Edits to a helical minibinder against an Albugo peptidase S26 protein

A phenylalanine on a helical turn near the target's C-terminus stands out in a site built largely from strands and loops. The target is a peptidase S26 domain-containing protein from Albugo, and the binder is a 74-residue helical miniprotein.

Target sequence: MSGAYVWSRHAVDIQYGLGPSMEPELPNGCLIIIDRMSRSFRKHRRGDVVLLESPCKSRGETMCKRILAIEDDAVKINRVQQPESVQVTIPKGHVWVEGDNSLVSVDSRHFGAVPKALIRGRVLFVVYPFDMFHRVNR

Starting binder: MTIEELLERLKKEGISFEIATEIIKKAIAEGNPDALVDLMELLAVEQPPEVVEEYKKYKKKYKEEFKEFLEEYN

Computed backbone of the complex, before any changes:
């Protein structure tokens, strides 16, 4: 089975971006081009918008969030369940993700940093609506 | 199938994300930004006229961005 996944070096696709959590940059119902794993040697970096498996659901649910911090970064955490912020260093192999629409997004502020292994792709472009066309985190 | 044959299928049969994905993969493999622009134009054809007119304002940006992306990606 390992050979099959080596041959997919241009594993891009096109899909809808659903949900409000990445508004305004990714409007609900936009059309996006995703890099699933082609050229997987590009390391994920701050500003990337990624598709990831939900860390707080048992399976099958994915979400789209922005990486705000990578391993060894220090972040000031405003977890929903804590009255004061605390500073935490992001663990090795993890990223801190948040939706751009902070009022509606369920993200690392709720479930903490997530393992990179949960990342399933990176958004390359918003291609529709046409007035929203842009490359995401060049 | 060639990019041209895939574009013709989309034109005759309507939007299919499976076919659109295959065009994107082939355009990346070939370094062909014009194929990506052609795909976006076909996706636009099913939109109201005001949306199609809006696309004309952005077509140059699509070509420039896809060209730059393909240079970086390949």
């Amino acid at each position: 089975m390992s050979g099959a996944y080596v041959w997919s070096r241009h594993a891009v696709d096109i899909q809808y971006g659903l949900g409000p959590s990445m508004e305004p940059e990714l409007p609900n119902g936009c059309l996006i081009i995703i890099d699933r794993m082609s050229r997987s040697f590009r390391k994920h970096r701050r500003g990337d918008v990624v598709l990831l498996e939900s860390p707080c659901k048992s399976r099958g649910e994915t979400m789209c969030k922005r990486i705000l911090a990578i391993e060894d970064d220090a972040v000031k955490i405003n977890r929903v369940q804590q009255p004061e912020s605390v500073q935490v260093t992001i663990p090795k192999g993890h990223v801190w993700v948040e939706g751009d629409n902070s009022l509606v997004s369920v993200d690392s502020r709720h479930f903490g940093a997530v393992p990179k292994a949960l990342i399933r792709g990176r958004v390359l472009f918003v291609v529709y609506p046409f007035d929203m066309f842009h490359r995401v985190n060049r | 199938m060639t990019i041209e044959e895939l574009l013709e299928r989309l034109k005759k049969e309507g939007i299919s994300f499976e076919i659109a994905t295959e065009i994107i993969k082939k355009a990346i493999a070939e370094g062909n930004p014009d194929a990506l622009v052609d795909l976006m134009e076909l996706l636009a054809v099913e939109q109201p006229p005001e949306v199609v007119e809006e696309y004309k304002k952005y077509k140059k940006k699509y070509k420039e961005e896809f060209k730059e992306f393909l240079e970086e990606y390949n």

That phenylalanine is target Phe130. It and the nearby Phe125 and Phe133 face binder helix 4, while binder helix 2 lies along the target strand from Val12 to Tyr16. All structures here are models, and every effect on binding is computed rather than measured. Each mutant is made from and compared with the parent, the best design up to that point.

Mutant 1. Changing isoleucine 24 to valine, in helix 2, is predicted to be harmful. Valine still meets target Val12, Ile14 and Ile33, so no lost contact explains the result. The smaller side chain may fill this hydrophobic patch less well in this parent.

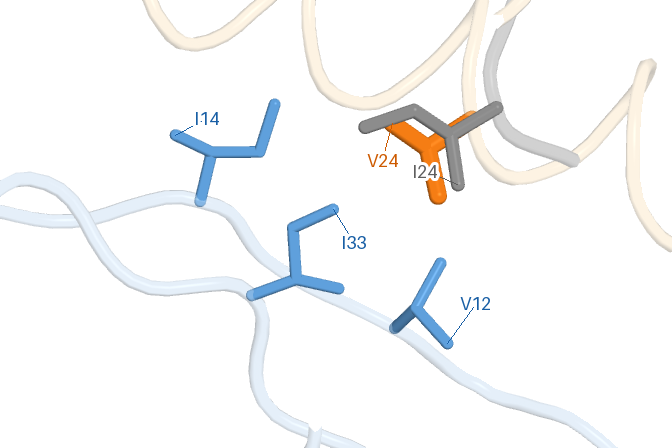
Isoleucine 24 to valine beside target Val12, Ile14 and Ile33, with the old side chain gray, the new one orange and target residues blue. In every panel, a dashed line is a polar contact in that particular model; only those that persist from model to model count as bonds in the text.

Mutant 2. With isoleucine 28 to serine, phenylalanine 69 to leucine, glutamate 72 to arginine and tyrosine 73 to histidine, the design is predicted to bind far worse. No reliable pose emerges. In the parent, Ile28 rests on target His10 and Val12, Phe69 covers target Leu124, Phe125 and Arg135, and Tyr73 hydrogen-bonds to target Asp35. Binder Glu72 pairs with target Arg135, which an arginine could repel, but no edit can be singled out.

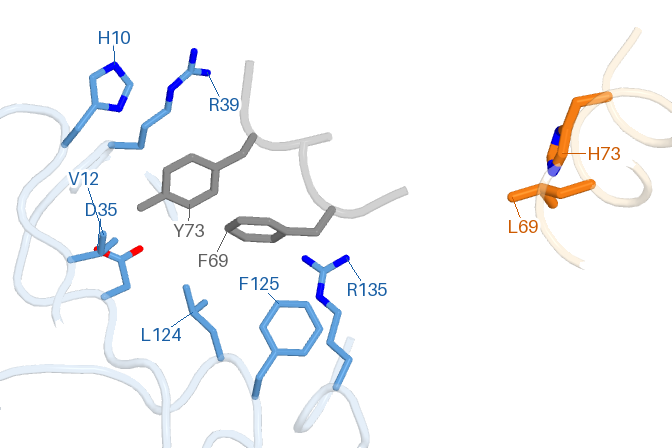
Phenylalanine 69 to leucine and tyrosine 73 to histidine, overlaid on the parent's pose near target Asp35, Leu124, Phe125 and Arg135.

Mutant 3. Tyrosine 62 to tryptophan, in helix 4, is predicted to bind worse. Tryptophan stays against target Phe130 and Phe133 but loses the tyrosine's packing and backbone hydrogen bond with target Val127. Its larger, rigid ring may fit poorly here.

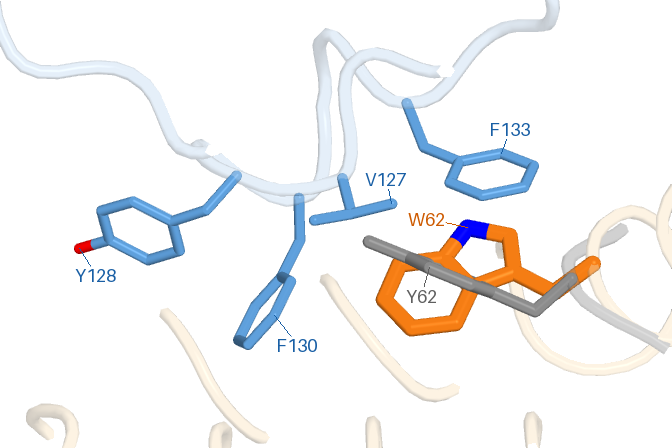
Tyrosine 62 to tryptophan among target Val127, Tyr128, Phe130 and Phe133.

Mutant 4. For phenylalanine 66 to tyrosine, also in helix 4, the predicted effect is very harmful. The binder can no longer be placed with confidence. The original ring lies against target Phe125 and Phe133, where an added hydroxyl may lack room or a polar partner.

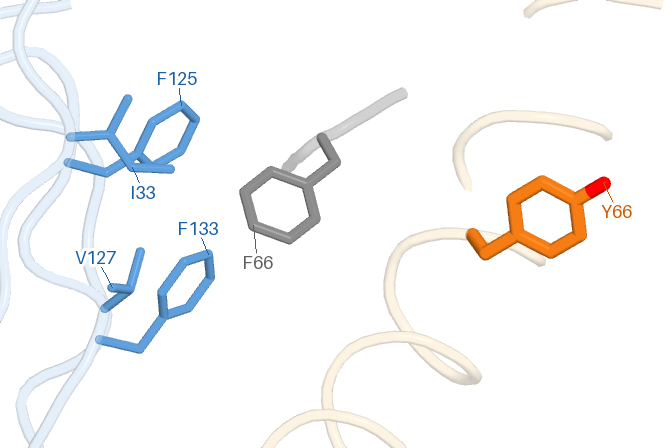
Phenylalanine 66 to tyrosine, overlaid on the parent's pose near target Ile33, Phe125, Val127 and Phe133.

Mutant 5. Valine 51 to threonine is predicted to bind much worse, and its pose is uncertain. The helix 4 valine sits against target Phe130. Threonine has nearly the same shape but trades a methyl for a hydroxyl, suggesting that this contact needs to be nonpolar.

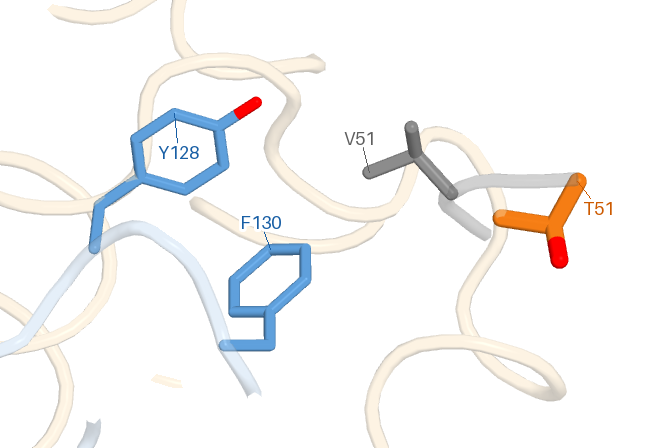
Valine 51 to threonine, overlaid on the parent's pose near target Tyr128 and Phe130.

Mutant 6. Together, alanine 20 to isoleucine, glutamine 47 to phenylalanine, tyrosine 58 to asparagine and glutamate 65 to glutamine are predicted to be harmful. Binder Phe47 touches target Tyr128 but lacks the glutamine's hydrogen bond. Position 58 releases target Phe130 and Asp131, position 65 loses its salt bridge to target Arg138, and binder Ile20 finds no lasting partner. The pose also shifts, bringing the binder's N-terminus onto the target, so the cause remains unresolved.

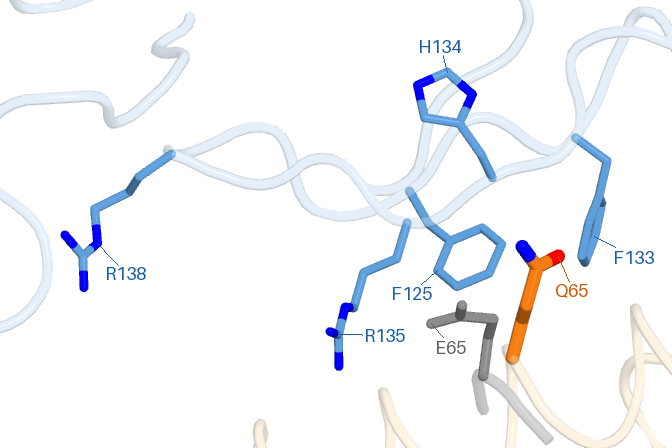
Glutamate 65 to glutamine near target Phe133, Arg135 and Arg138.

Mutant 7. Replacing tyrosine 62 with methionine is predicted to be helpful, and this mutant becomes the parent. Like tryptophan, methionine keeps target Phe130 and Phe133 and gives up target Val127, so that hydrogen bond appears dispensable. A slim, flexible chain may settle more easily against the aromatic rings. Binder Val51 also gains contact with target Tyr128.

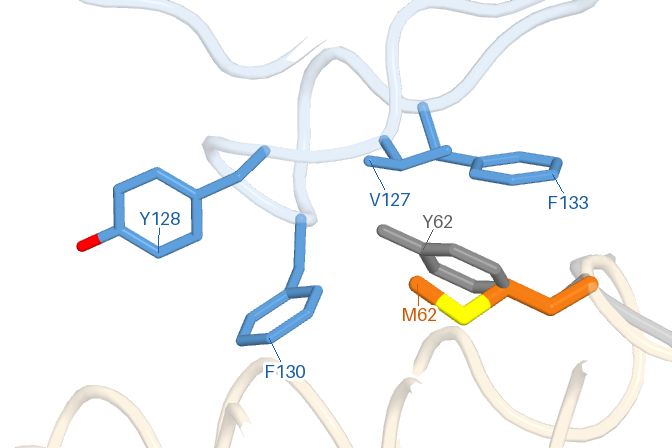
Tyrosine 62 to methionine among target Val127, Tyr128, Phe130 and Phe133.

Mutant 8. When tyrosine 55 changes to histidine, the design is predicted to bind worse. Either ring at this helix 4 position contacts target Phe130, so the contacts offer no clear explanation. The smaller, more polar histidine may cover the phenylalanine less effectively.

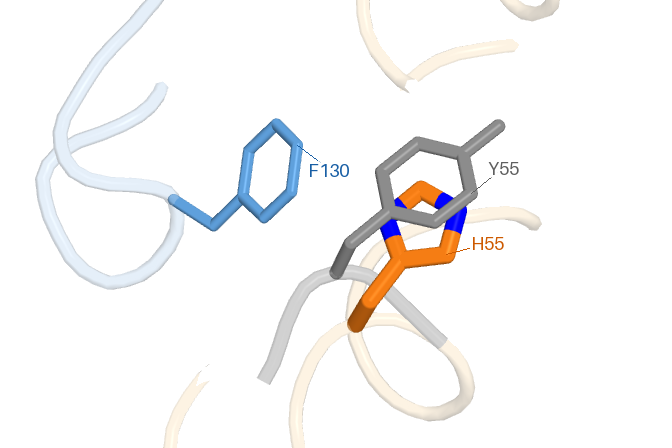
Tyrosine 55 to histidine beside target Phe130.

Mutant 9. Combining isoleucine 28 to tyrosine, alanine 29 to lysine, lysine 61 to isoleucine and phenylalanine 69 to methionine is predicted to be very harmful. Binder Tyr28 retains target Val12, position 29 stays off the interface, and binder Ile61 leans more fully on target Phe133. Binder Met69 keeps target Leu124, Phe125 and Arg135. These contacts do not account for so large a decline.

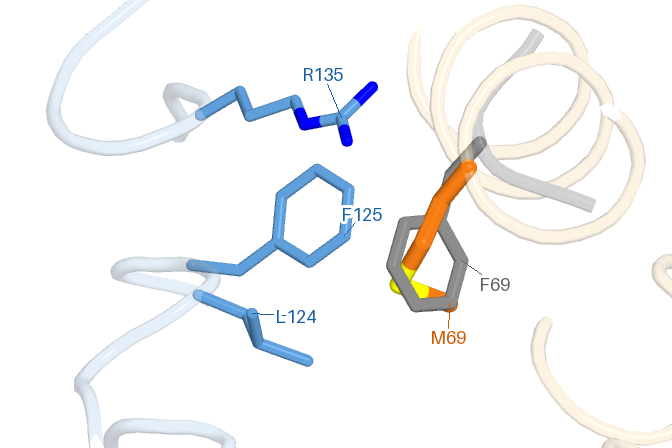
Phenylalanine 69 to methionine against target Leu124, Phe125 and Arg135.

Mutant 10. Glutamate 65 to lysine, in helix 4, is predicted to bind far worse. The model gives no dependable placement. The glutamate lies on target Phe133 and forms a salt bridge with target Arg138, so reversing its charge probably turns attraction into repulsion.

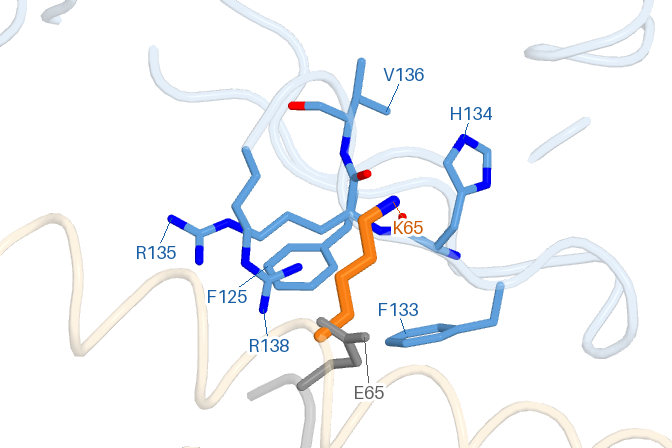
Glutamate 65 to lysine, overlaid on the parent's pose near target Phe133, Arg135 and Arg138.

Mutant 11. With alanine 20 to methionine, lysine 25 to arginine, isoleucine 28 to valine and methionine 40 to leucine, the design is predicted to bind better. All four edits are carried forward. Binder Arg25 rests on target His10, hydrogen-bonds to the backbone of target Val12 and pairs with target Asp13. Leu40, in binder helix 3, keeps target Val127 and adds Phe133. Position 20 still only grazes target Ile14, and position 28 withdraws from target Val12. The gain belongs to the set as a whole.

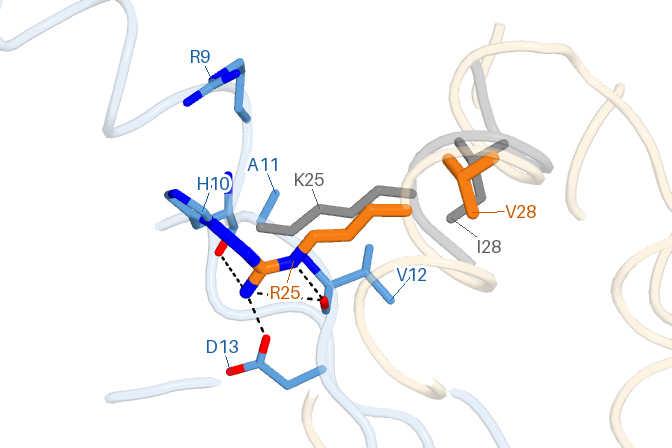
Lysine 25 to arginine and isoleucine 28 to valine near target His10, Val12 and Asp13.

Mutant 12. Glutamine 47 to methionine, in the loop before helix 4, is predicted to be harmful. Methionine packs against target Tyr128, which the glutamine now only brushes. Binder Ile3 also gains contacts while binder Arg25 leaves target His10. The cause is unclear, but extra contact evidently need not help.

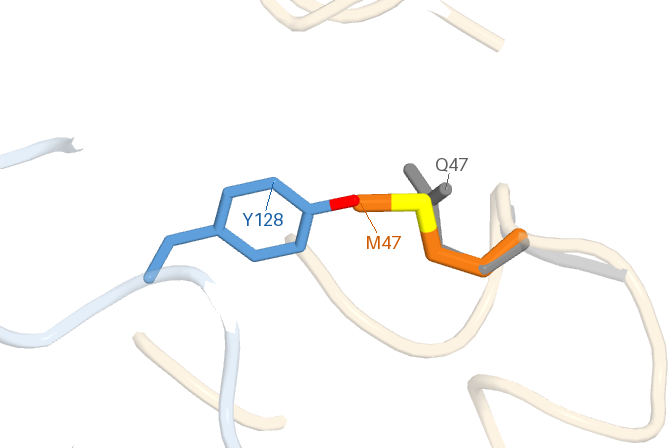
Glutamine 47 to methionine beside target Tyr128.

Mutant 13. Threonine 21 to asparagine, in helix 2, is predicted to be harmless but no better, so the parent stays. Asparagine keeps target Asp13 and adds a hydrogen bond to the backbone of target Ile14. Binder Arg25 meanwhile loses target His10 and its bond to target Val12, which may offset the gain.

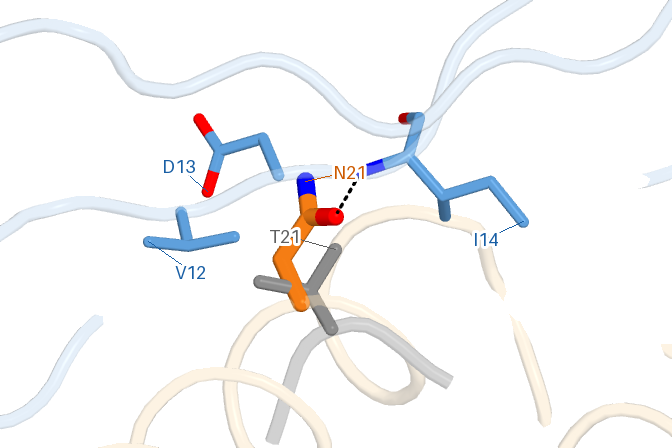
Threonine 21 to asparagine along target Val12, Asp13 and Ile14.

Mutant 14. The combination of glutamine 47 to arginine, valine 51 to alanine, glutamate 65 to valine and phenylalanine 66 to methionine is predicted to bind much worse. Its pose cannot be trusted. The edits shrink a partner of target Phe130, remove an acid facing target Arg138 and replace the ring against target Phe125 and Phe133. This agrees with the earlier sensitivity at binder positions 51, 65 and 66, without isolating any of them.

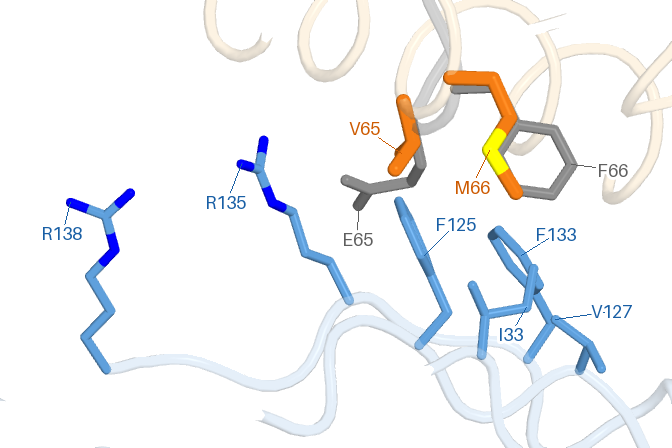
Glutamate 65 to valine and phenylalanine 66 to methionine near target Phe125, Phe133 and Arg138.

Mutant 15. Changing phenylalanine 17 to methionine leaves predicted binding about the same, and the edit is not kept. This helix 2 position loses target Gln15 but retains Ile14, Tyr16 and Leu31. Hydrophobic coverage seems sufficient here without a ring.

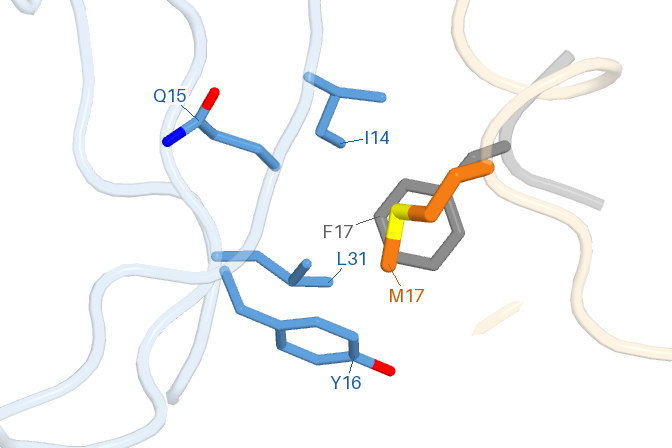
Phenylalanine 17 to methionine against target Ile14, Gln15, Tyr16 and Leu31.

Mutant 16. Returning arginine 25 to lysine is predicted to be neutral, and the parent retains arginine. Lysine lies on target His10 and Val12 without the backbone hydrogen bond or the salt bridge to target Asp13. Those attractive-looking bonds are therefore unlikely to explain the gain in mutant 11.

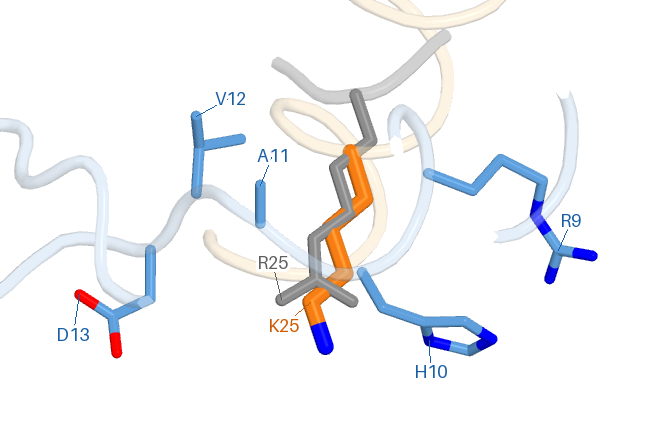
Arginine 25 to lysine near target His10, Val12 and Asp13.

Mutant 17. Isoleucine 24 to valine, repeated in the current parent, is predicted to be harmless, with no gain to carry forward. Valine keeps target Val12 and Ile14 but loses Ile33. Binder Phe66 now reaches target Ile33 and binder Val28 reaches target Val12, perhaps compensating. The contrast with mutant 1 suggests that this edit's cost depends on its surroundings.

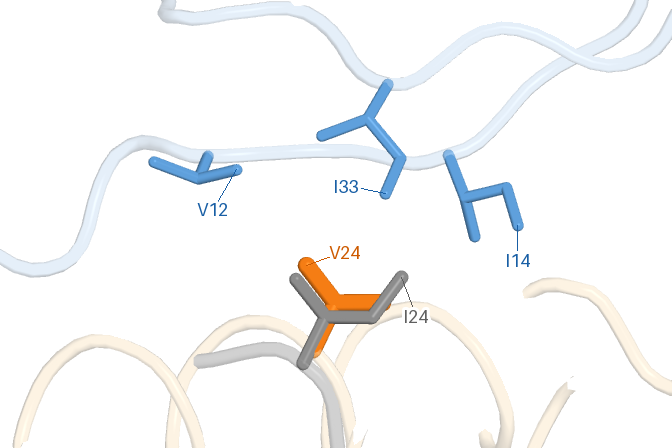
Isoleucine 24 to valine beside target Val12, Ile14 and Ile33.

The best design overall is mutant 11, which combines its own four edits with tyrosine 62 to methionine. Its modeled interface is confident, and it is predicted to bind far better than the starting binder.

Final binder: MTIEELLERLKKEGISFEIMTEIIRKAVAEGNPDALVDLLELLAVEQPPEVVEEYKKYKKKMKEEFKEFLEEYN

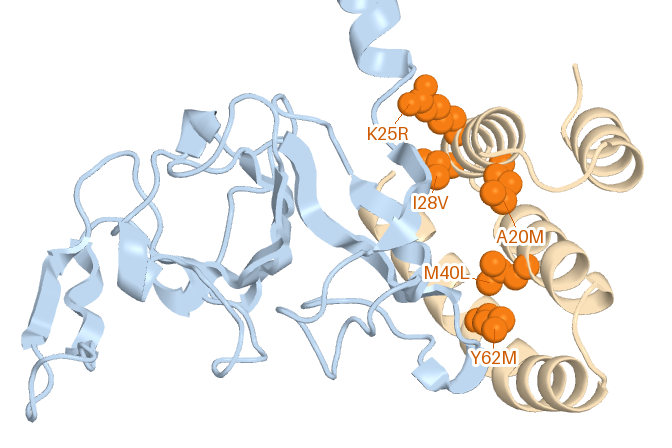
The final complex, with the target pale blue, the binder pale orange and side chains that differ from the start as orange spheres.

Against this target, the predictions favor close hydrophobic packing around target Phe125, Phe130 and Phe133. On the binder, that means valine at 51, tyrosine at 55, flexible methionine at 62 and phenylalanine at 66. Tyr58, Phe69 and Leu40 extend this surface, though none is tested alone. Binder position 65 favors an acid facing target Arg138, and binder Glu68 and Glu72 add salt bridges to target Arg138 and Arg135.

Along the target strand, the predictions are more tolerant. Binder position 17 accepts phenylalanine or methionine, 21 threonine or asparagine, and 25 arginine or lysine, while isoleucine is the safer choice at 24. The changes they disfavor on the binder are added hydroxyls at 51 and 66, histidine at 55, tryptophan at 62, methionine at 47 and a positive charge at 65.